# Editing a minibinder against a Burkholderia TPR protein

The target is a TPR repeat-containing protein from Burkholderia, possibly a single domain of it: MRIASAKALVIQAMTKPGVYDESLREARALLEAALADDPRDVAILTCLGAVLCDLHLRADARACLTRAIELGSTDRNTFFNLFVAMLGPSTMEEARAVLARGTALDADPATWEAYFDPHAM

The starting binder has 81 residues: SKELRRQAHNARVRVMRKALDKMIANGEDPKDIQDMKDGIEIIKSVPDKGGTPEGVTKQLLSLSDEELDKIAKVLPKLDEQ

Here is the predicted structure of the unmutated complex.
């Protein structure tokens, strides 16, 4: 439920003039509140990571996406979002390896890809 | 939904171009400005070539070290905003 509300706010950020940063910050706040209620939920962590990437808080994004993987995420989007968060501060080899780990996995339909989000909409 | 995906992609590209415009206004090194331009063009092309989430992932995995390095230069500039 809060994941779907956060997704709607990301869509609003992308489509409504003048509310880009505000909508993304609100999506972050919703997901952080959801995470406080369910600290081990890998779908919440995956979506929060995507929002943090769009907010350019990529160190925080790497932390929560690494946590999702440690908790056993099988969602392709967890690995894709970590790849996005790693570009720049990590080596190309490390980033490629993370992206490659996700290729055999299915995407959870409730989550979405950071930046390159062809099916979230 | 194709139009919504286009709008989302365009919104993200606008954020990148805003960062590029700041680099130009600040008088940053022309080579760094060109690297940023090149990286933005690569990022713009990925959804078109990939088409689907699986295709986007394959496209990103197929990028050369040089292409990936140019993408990797764009994102830290956004972090500075």
């Amino acid at each position: 439920m809060r994941i779907a509300s956060a997704k709607a706010l990301v869509i609003q950020a992308m489509t409504k003039p003048g509310v880009y940063d505000e909508s993304l910050r609100e999506a972050r706040a919703l997901l952080e509140a959801a995470l406080a209620d369910d600290p081990r939920d890998v779908a919440i962590l995956t979506c929060l990571g995507a929002v943090l990437c769009d907010l350019h808080l990529r160190a925080d994004a790497r932390a929560c996406l690494t946590r999702a993987i440690e908790l056993g995420s099988t969602d392709r989007n967890t690995f894709f979002n970590l790849f996005v968060a790693m570009l720049g501060p990590s080596t190309m080899e490390e980033a490629r390896a993370v992206l490659a780990r996700g290729t055999a996995l299915d995407a959870d339909p409730a989550t979405w890809e950071a930046y390159f989000d062809p099916h979230a909409m | 939904s194709k139009e919504l995906r286009r709008q989302a992609h365009n919104a993200r590209v606008r954020v990148m171009r805003k960062a590029l415009d700041k680099m130009i206004a600040n008088g940053e090194d022309p080579k760094d400005i060109q690297d940023m331009k090149d990286g933005i063009e690569i990022i713009k092309s990925v959804p078109d070539k990939g088409g689907t989430p699986e295709g986007v992932t394959k496209q990103l995995l197929s990028l050369s070290d040089e292409e990936l390095d140019k993408i990797a230069k764009v994102l830290p500039k956004l972090d500075e905003q």

The target's site combines helical hydrophobic residues (M14, F80, F83, M92, L99), charged residues (D54, R58, R76, R96) and loops carrying L87, Y115, F116 and P118. All structures here are computed, and each change in binding comes from a prediction model's assessment of the interface, not from experiment.

Each round edits the incumbent, the best design so far. Edited residues are the binder's, and their contact partners are the target's.

## A8G

What happens when helix 1 loses a methyl group? Predicted binding is unchanged, so the starting design stays. A8 rests against target M14 and M121, whereas glycine only grazes M14. Binder L4 and R5 also lose contacts while L68 gains target F83, which may compensate.

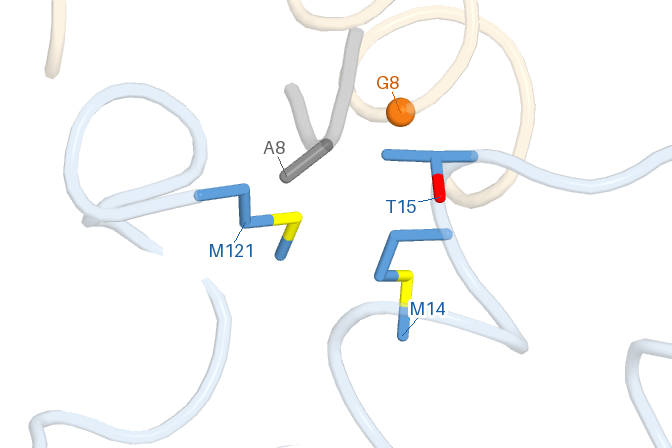
A8G beside target M14, T15 and M121, with the old side chain gray, the new one orange and target residues blue. Only one of the repeated predictions is pictured each time, with dashes for its possible hydrogen bonds; a bond that most other predictions lack is treated as absent in the text.

## V46M and D79N

How does methionine in helix 2 fare alongside an amide in helix 4? The pair reduces predicted binding and is dropped. M46 meets target F116 just as valine does. N79 gives up the salt bridge to target R58, instead touching H56 and hydrogen bonding to the L55 backbone. The lost charge is a plausible cause, but neither edit is tested alone.

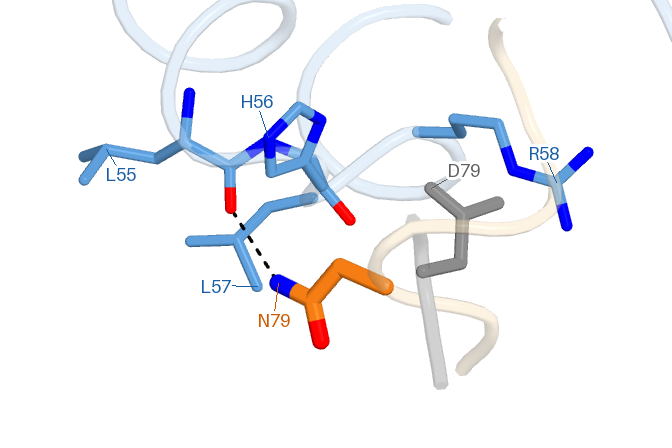
D79N with target L55, H56, L57 and R58.

## T52I

Can the loop before helix 3 take isoleucine? Predicted binding is greatly reduced, and the edit is discarded. T52 only brushes target P118, yet with isoleucine the model cannot place the binder reliably. Contacts do not explain this; threonine's hydroxyl may help cap the start of the helix.

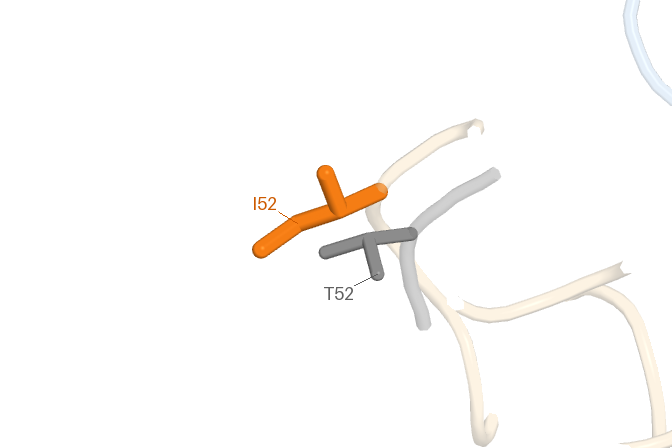
T52I, with no target residue close enough to draw.

## L75Y

What does an aromatic ring do in helix 4? It improves predicted binding, and L75Y enters the incumbent. Leucine lies against target R58, L87 and Y115; tyrosine keeps these and reaches F116. A broad ring probably fills this largely hydrophobic patch better. Nearby, binder L68 trades target L87 for F83.

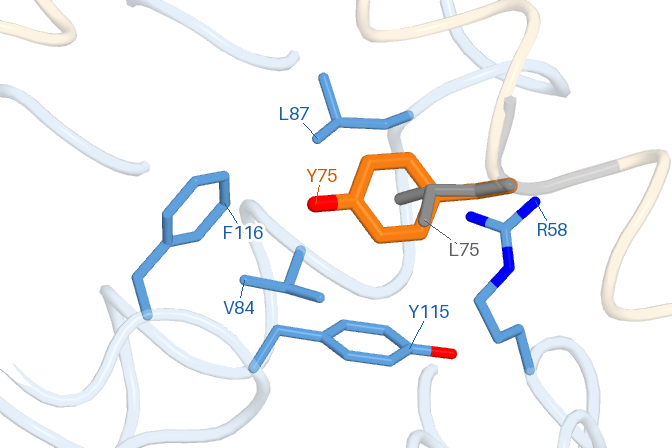
L75Y among target R58, V84, L87, Y115 and F116.

## L4F

And a ring near the start of helix 1? Predicted binding is reduced, so leucine stays. L4 now touches target I11, and phenylalanine adds T15 and M121. These contacts do not account for the loss: touching more of the target need not mean fitting it better.

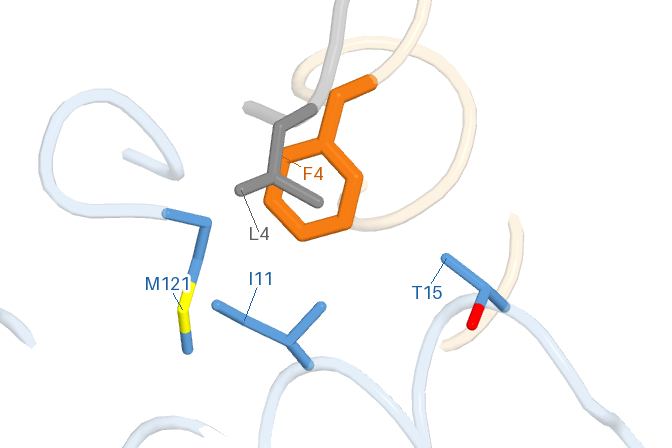
L4F with target I11, T15 and M121.

## E54A

Does the glutamate in helix 3 matter? Alanine reduces predicted binding and is set aside. E54 forms a salt bridge with target R76, which the short, neutral alanine hardly reaches. Losing that charge pair is the likely cost.

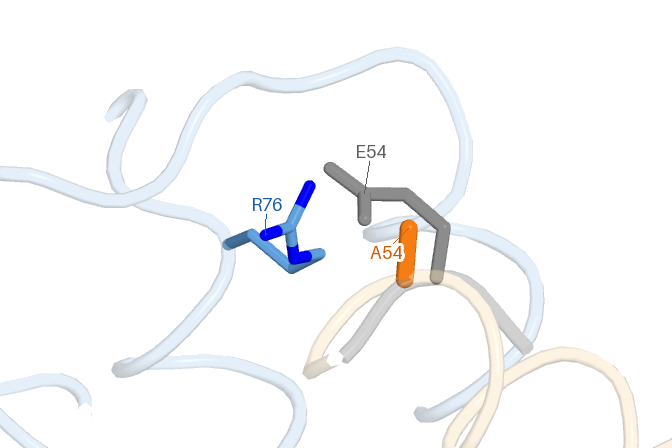
E54A opposite target R76.

## P47F

What follows from replacing proline with phenylalanine in helix 2? Predicted binding is improved, and P47F is carried forward. Both residues sit against target P118, while binder T57 gains a hydrogen bond to target R76. Aromatic rings stack well on proline, and removing the binder's proline may relax its backbone, but the contacts leave the cause open.

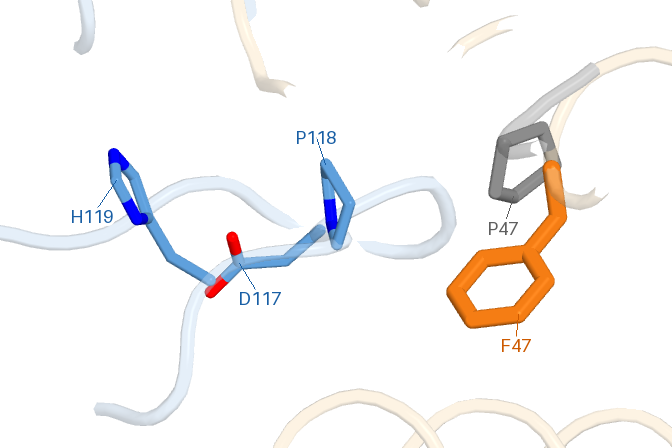
P47F near target D117, P118 and H119.

## D65R and Y75H

How do a charge reversal and a smaller ring play out in helix 4? Predicted binding is unchanged, and the incumbent stands. R65 loses aspartate's salt bridge to target R96. H75 leaves target R58, L87 and Y115 for H56, and binder D79 loses its bridge to R58. These losses would suggest a penalty, so the contacts do not explain the tie.

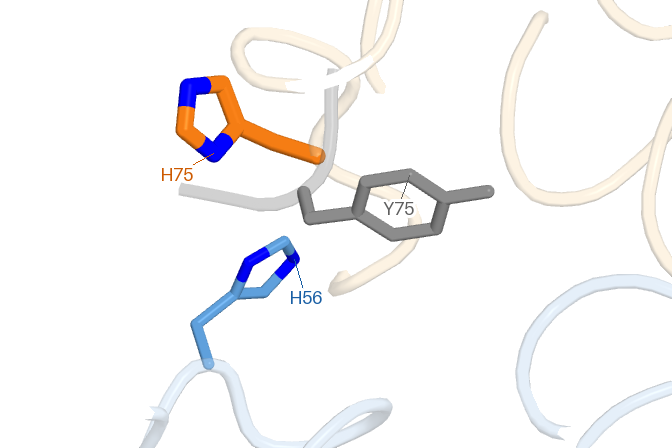
Y75H beside target H56, with the old binder laid onto the new pose.

## H9F

Does phenylalanine in place of histidine change anything in helix 1? Predicted binding is unchanged, so H9 remains. Histidine has no lasting contact with the target, and phenylalanine only skims Y115 and F116, probably too lightly to bury much surface.

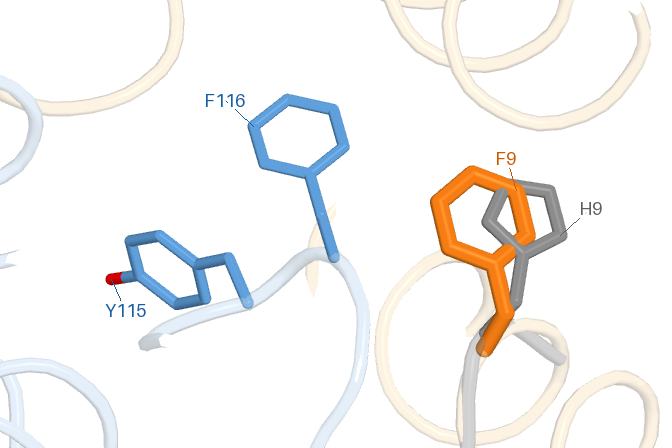
H9F near target Y115 and F116.

## A11S and D79N

What about serine in helix 1 with asparagine in helix 4? Together they reduce predicted binding, and neither is kept. S11 retains alanine's contact with target M14, though it is more polar. N79 again loses the bridge to target R58 and touches H56. Both pairs containing D79N fare worse, which casts suspicion on it without isolating it.

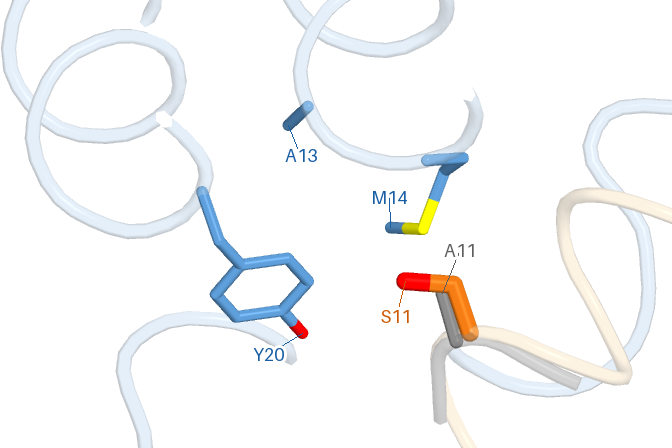
A11S with target A13, M14 and Y20.

## T57I and P76E

How does isoleucine in helix 3 combine with glutamate in helix 4? Predicted binding is greatly improved, and both edits join the incumbent. T57 hydrogen bonds to target R76 and touches L99; isoleucine gives up the bond but nestles against R76, F80 and L99. E76 settles against target G88, which proline scarcely meets. Better hydrophobic burial and a more regular helix could each contribute, and the credit cannot be divided.

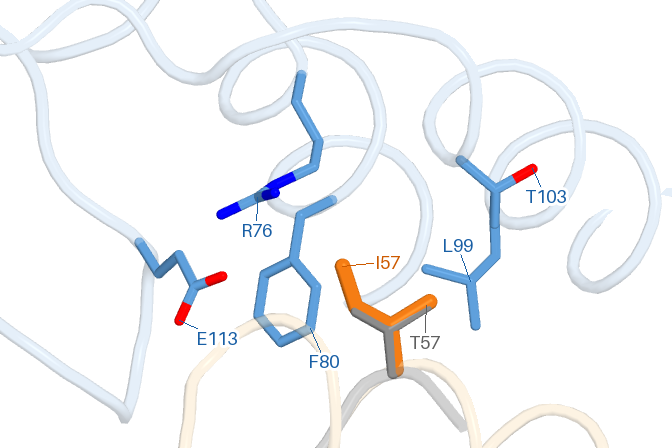
T57I among target R76, F80, L99, T103 and E113.

## Y75F

Is the tyrosine hydroxyl in helix 4 needed? Without it, predicted binding is unchanged, and Y75 stays. Phenylalanine keeps target R58, L87 and Y115 and also meets V84 and F116. The ring, more than the hydroxyl, seems to supply the advantage over leucine.

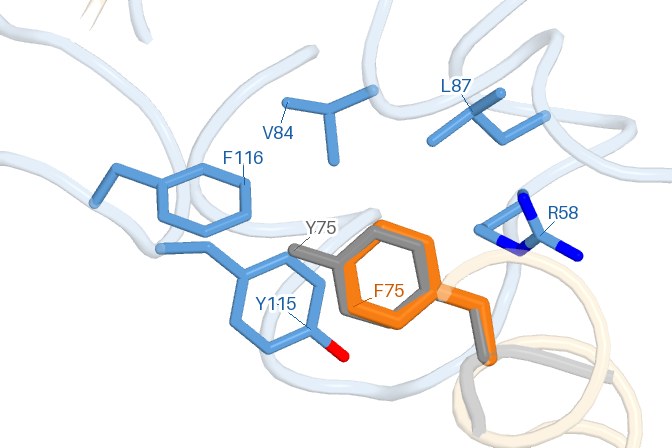
Y75F among target R58, V84, L87, Y115 and F116.

## E76D

What if the neighbouring acid is shortened? Predicted binding remains unchanged, so the incumbent keeps E76. Aspartate exchanges the contact with target G88 for a salt bridge to R58. Binder D79 already pairs with that arginine, so another acid may add little.

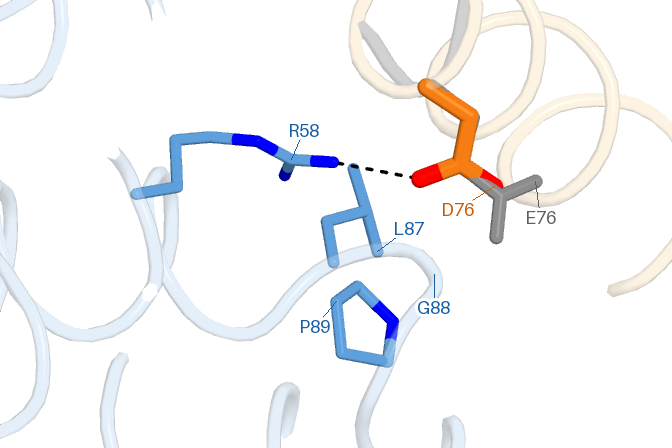
E76D with target R58, L87, G88 and P89.

## R5E

How does helix 1 respond to a charge reversal near its start? Predicted binding is unchanged, and R5 is retained. Arginine forms a salt bridge with target D117, whereas glutamate puts a like charge beside it. Water may screen this spot, weakening both attraction and repulsion.

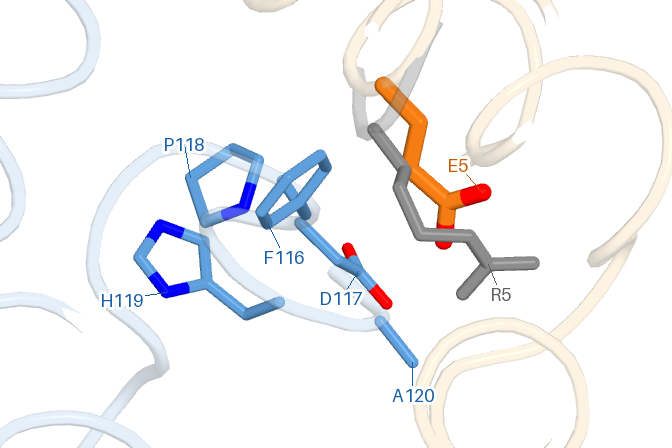
R5E beside target F116, D117, P118, H119 and A120.

## R12E

And the same reversal further along the helix? This too leaves predicted binding unchanged and the incumbent in place. R12 bridges to target D54 and lies against M14 and Y115. Glutamate keeps Y115 and hydrogen bonds to Y20, which may offset sitting near the negative D54.

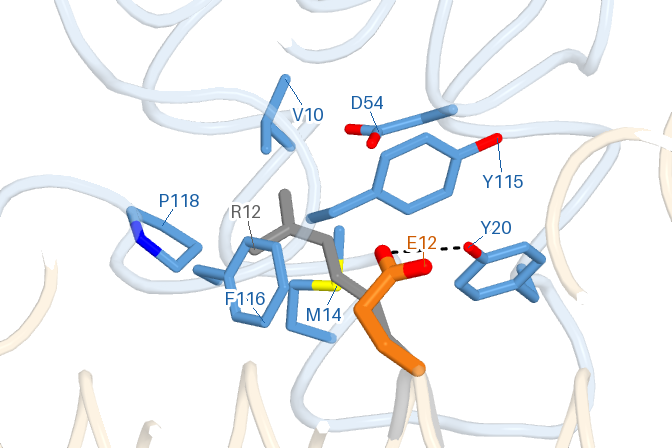
R12E with target M14, Y20, D54 and Y115.

## I57M and L68E

What comes of methionine in helix 3 plus an acid in helix 4? Predicted binding is unchanged, and neither is adopted. M57 keeps isoleucine's partners and extends to target G102 and T103. E68 loses leucine's contact with target F83 but gains a salt bridge to R96. Both may be neutral, or their effects may cancel.

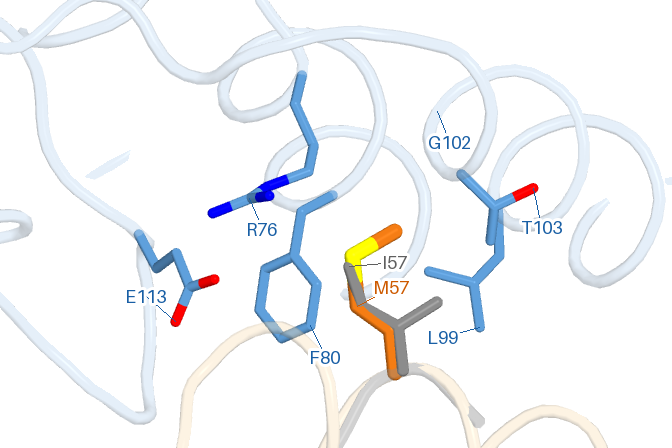
I57M among target R76, F80, L99, G102, T103 and E113.

## R5Y and A72H

How do rings in helices 1 and 4 fare together? Predicted binding is reduced, so the incumbent holds. Y5 touches target D117 and P118 without arginine's salt bridge, although R5E suggests that bridge is dispensable. H72 extends beyond alanine's partner, target L87, to G88 and P89, while binder D69 and E76 lose their contacts with target M92 and G88. Crowding by histidine is possible, but either edit could be responsible.

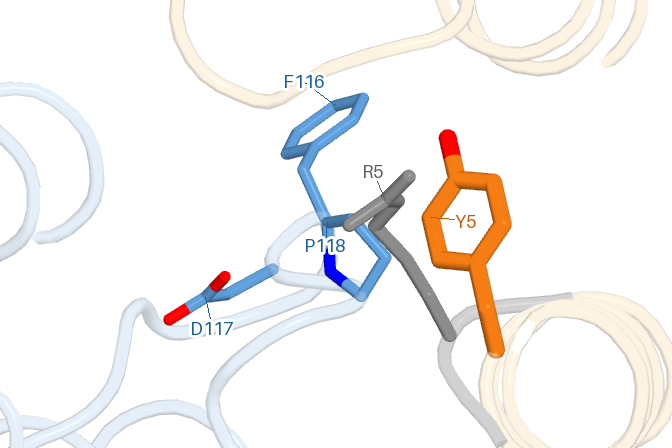
R5Y near target F116, D117 and P118.

## The resulting design

The best design carries P47F, T57I, L75Y and P76E. Its predicted binding is greatly improved over the start, and its interface is modelled with confidence.

Its sequence is: SKELRRQAHNARVRVMRKALDKMIANGEDPKDIQDMKDGIEIIKSVFDKGGTPEGVIKQLLSLSDEELDKIAKVYEKLDEQ

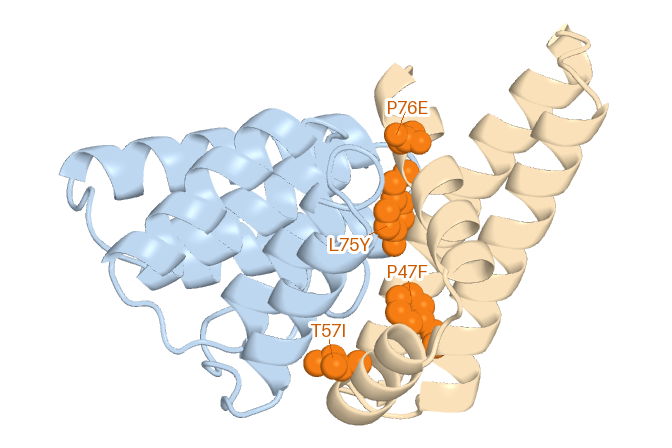
The final complex, with the target pale blue, the binder pale orange and side chains that differ from the start as orange spheres.

## What this target wants

The predictions favor hydrophobic side chains at binder positions 57, 60 and 61, covering target F80, F83 and L99, and tyrosine or phenylalanine at 75, against target R58, L87 and Y115. Binder L68 and A72 extend this surface, while A8 and A11 rest on target M14. Phenylalanine is favored over proline at binder position 47, although it is not among the final interface contacts, and either acid serves at 76.

Among charges, the predictions most clearly support binder E54 facing target R76 and, less certainly, binder D79 facing target R58. The binder's arginines at 5 and 12 each tolerate reversal. The predictions argue against isoleucine at 52, phenylalanine at 4 and alanine at 54, and suggest caution with asparagine at 79 or with tyrosine at 5 and histidine at 72 together.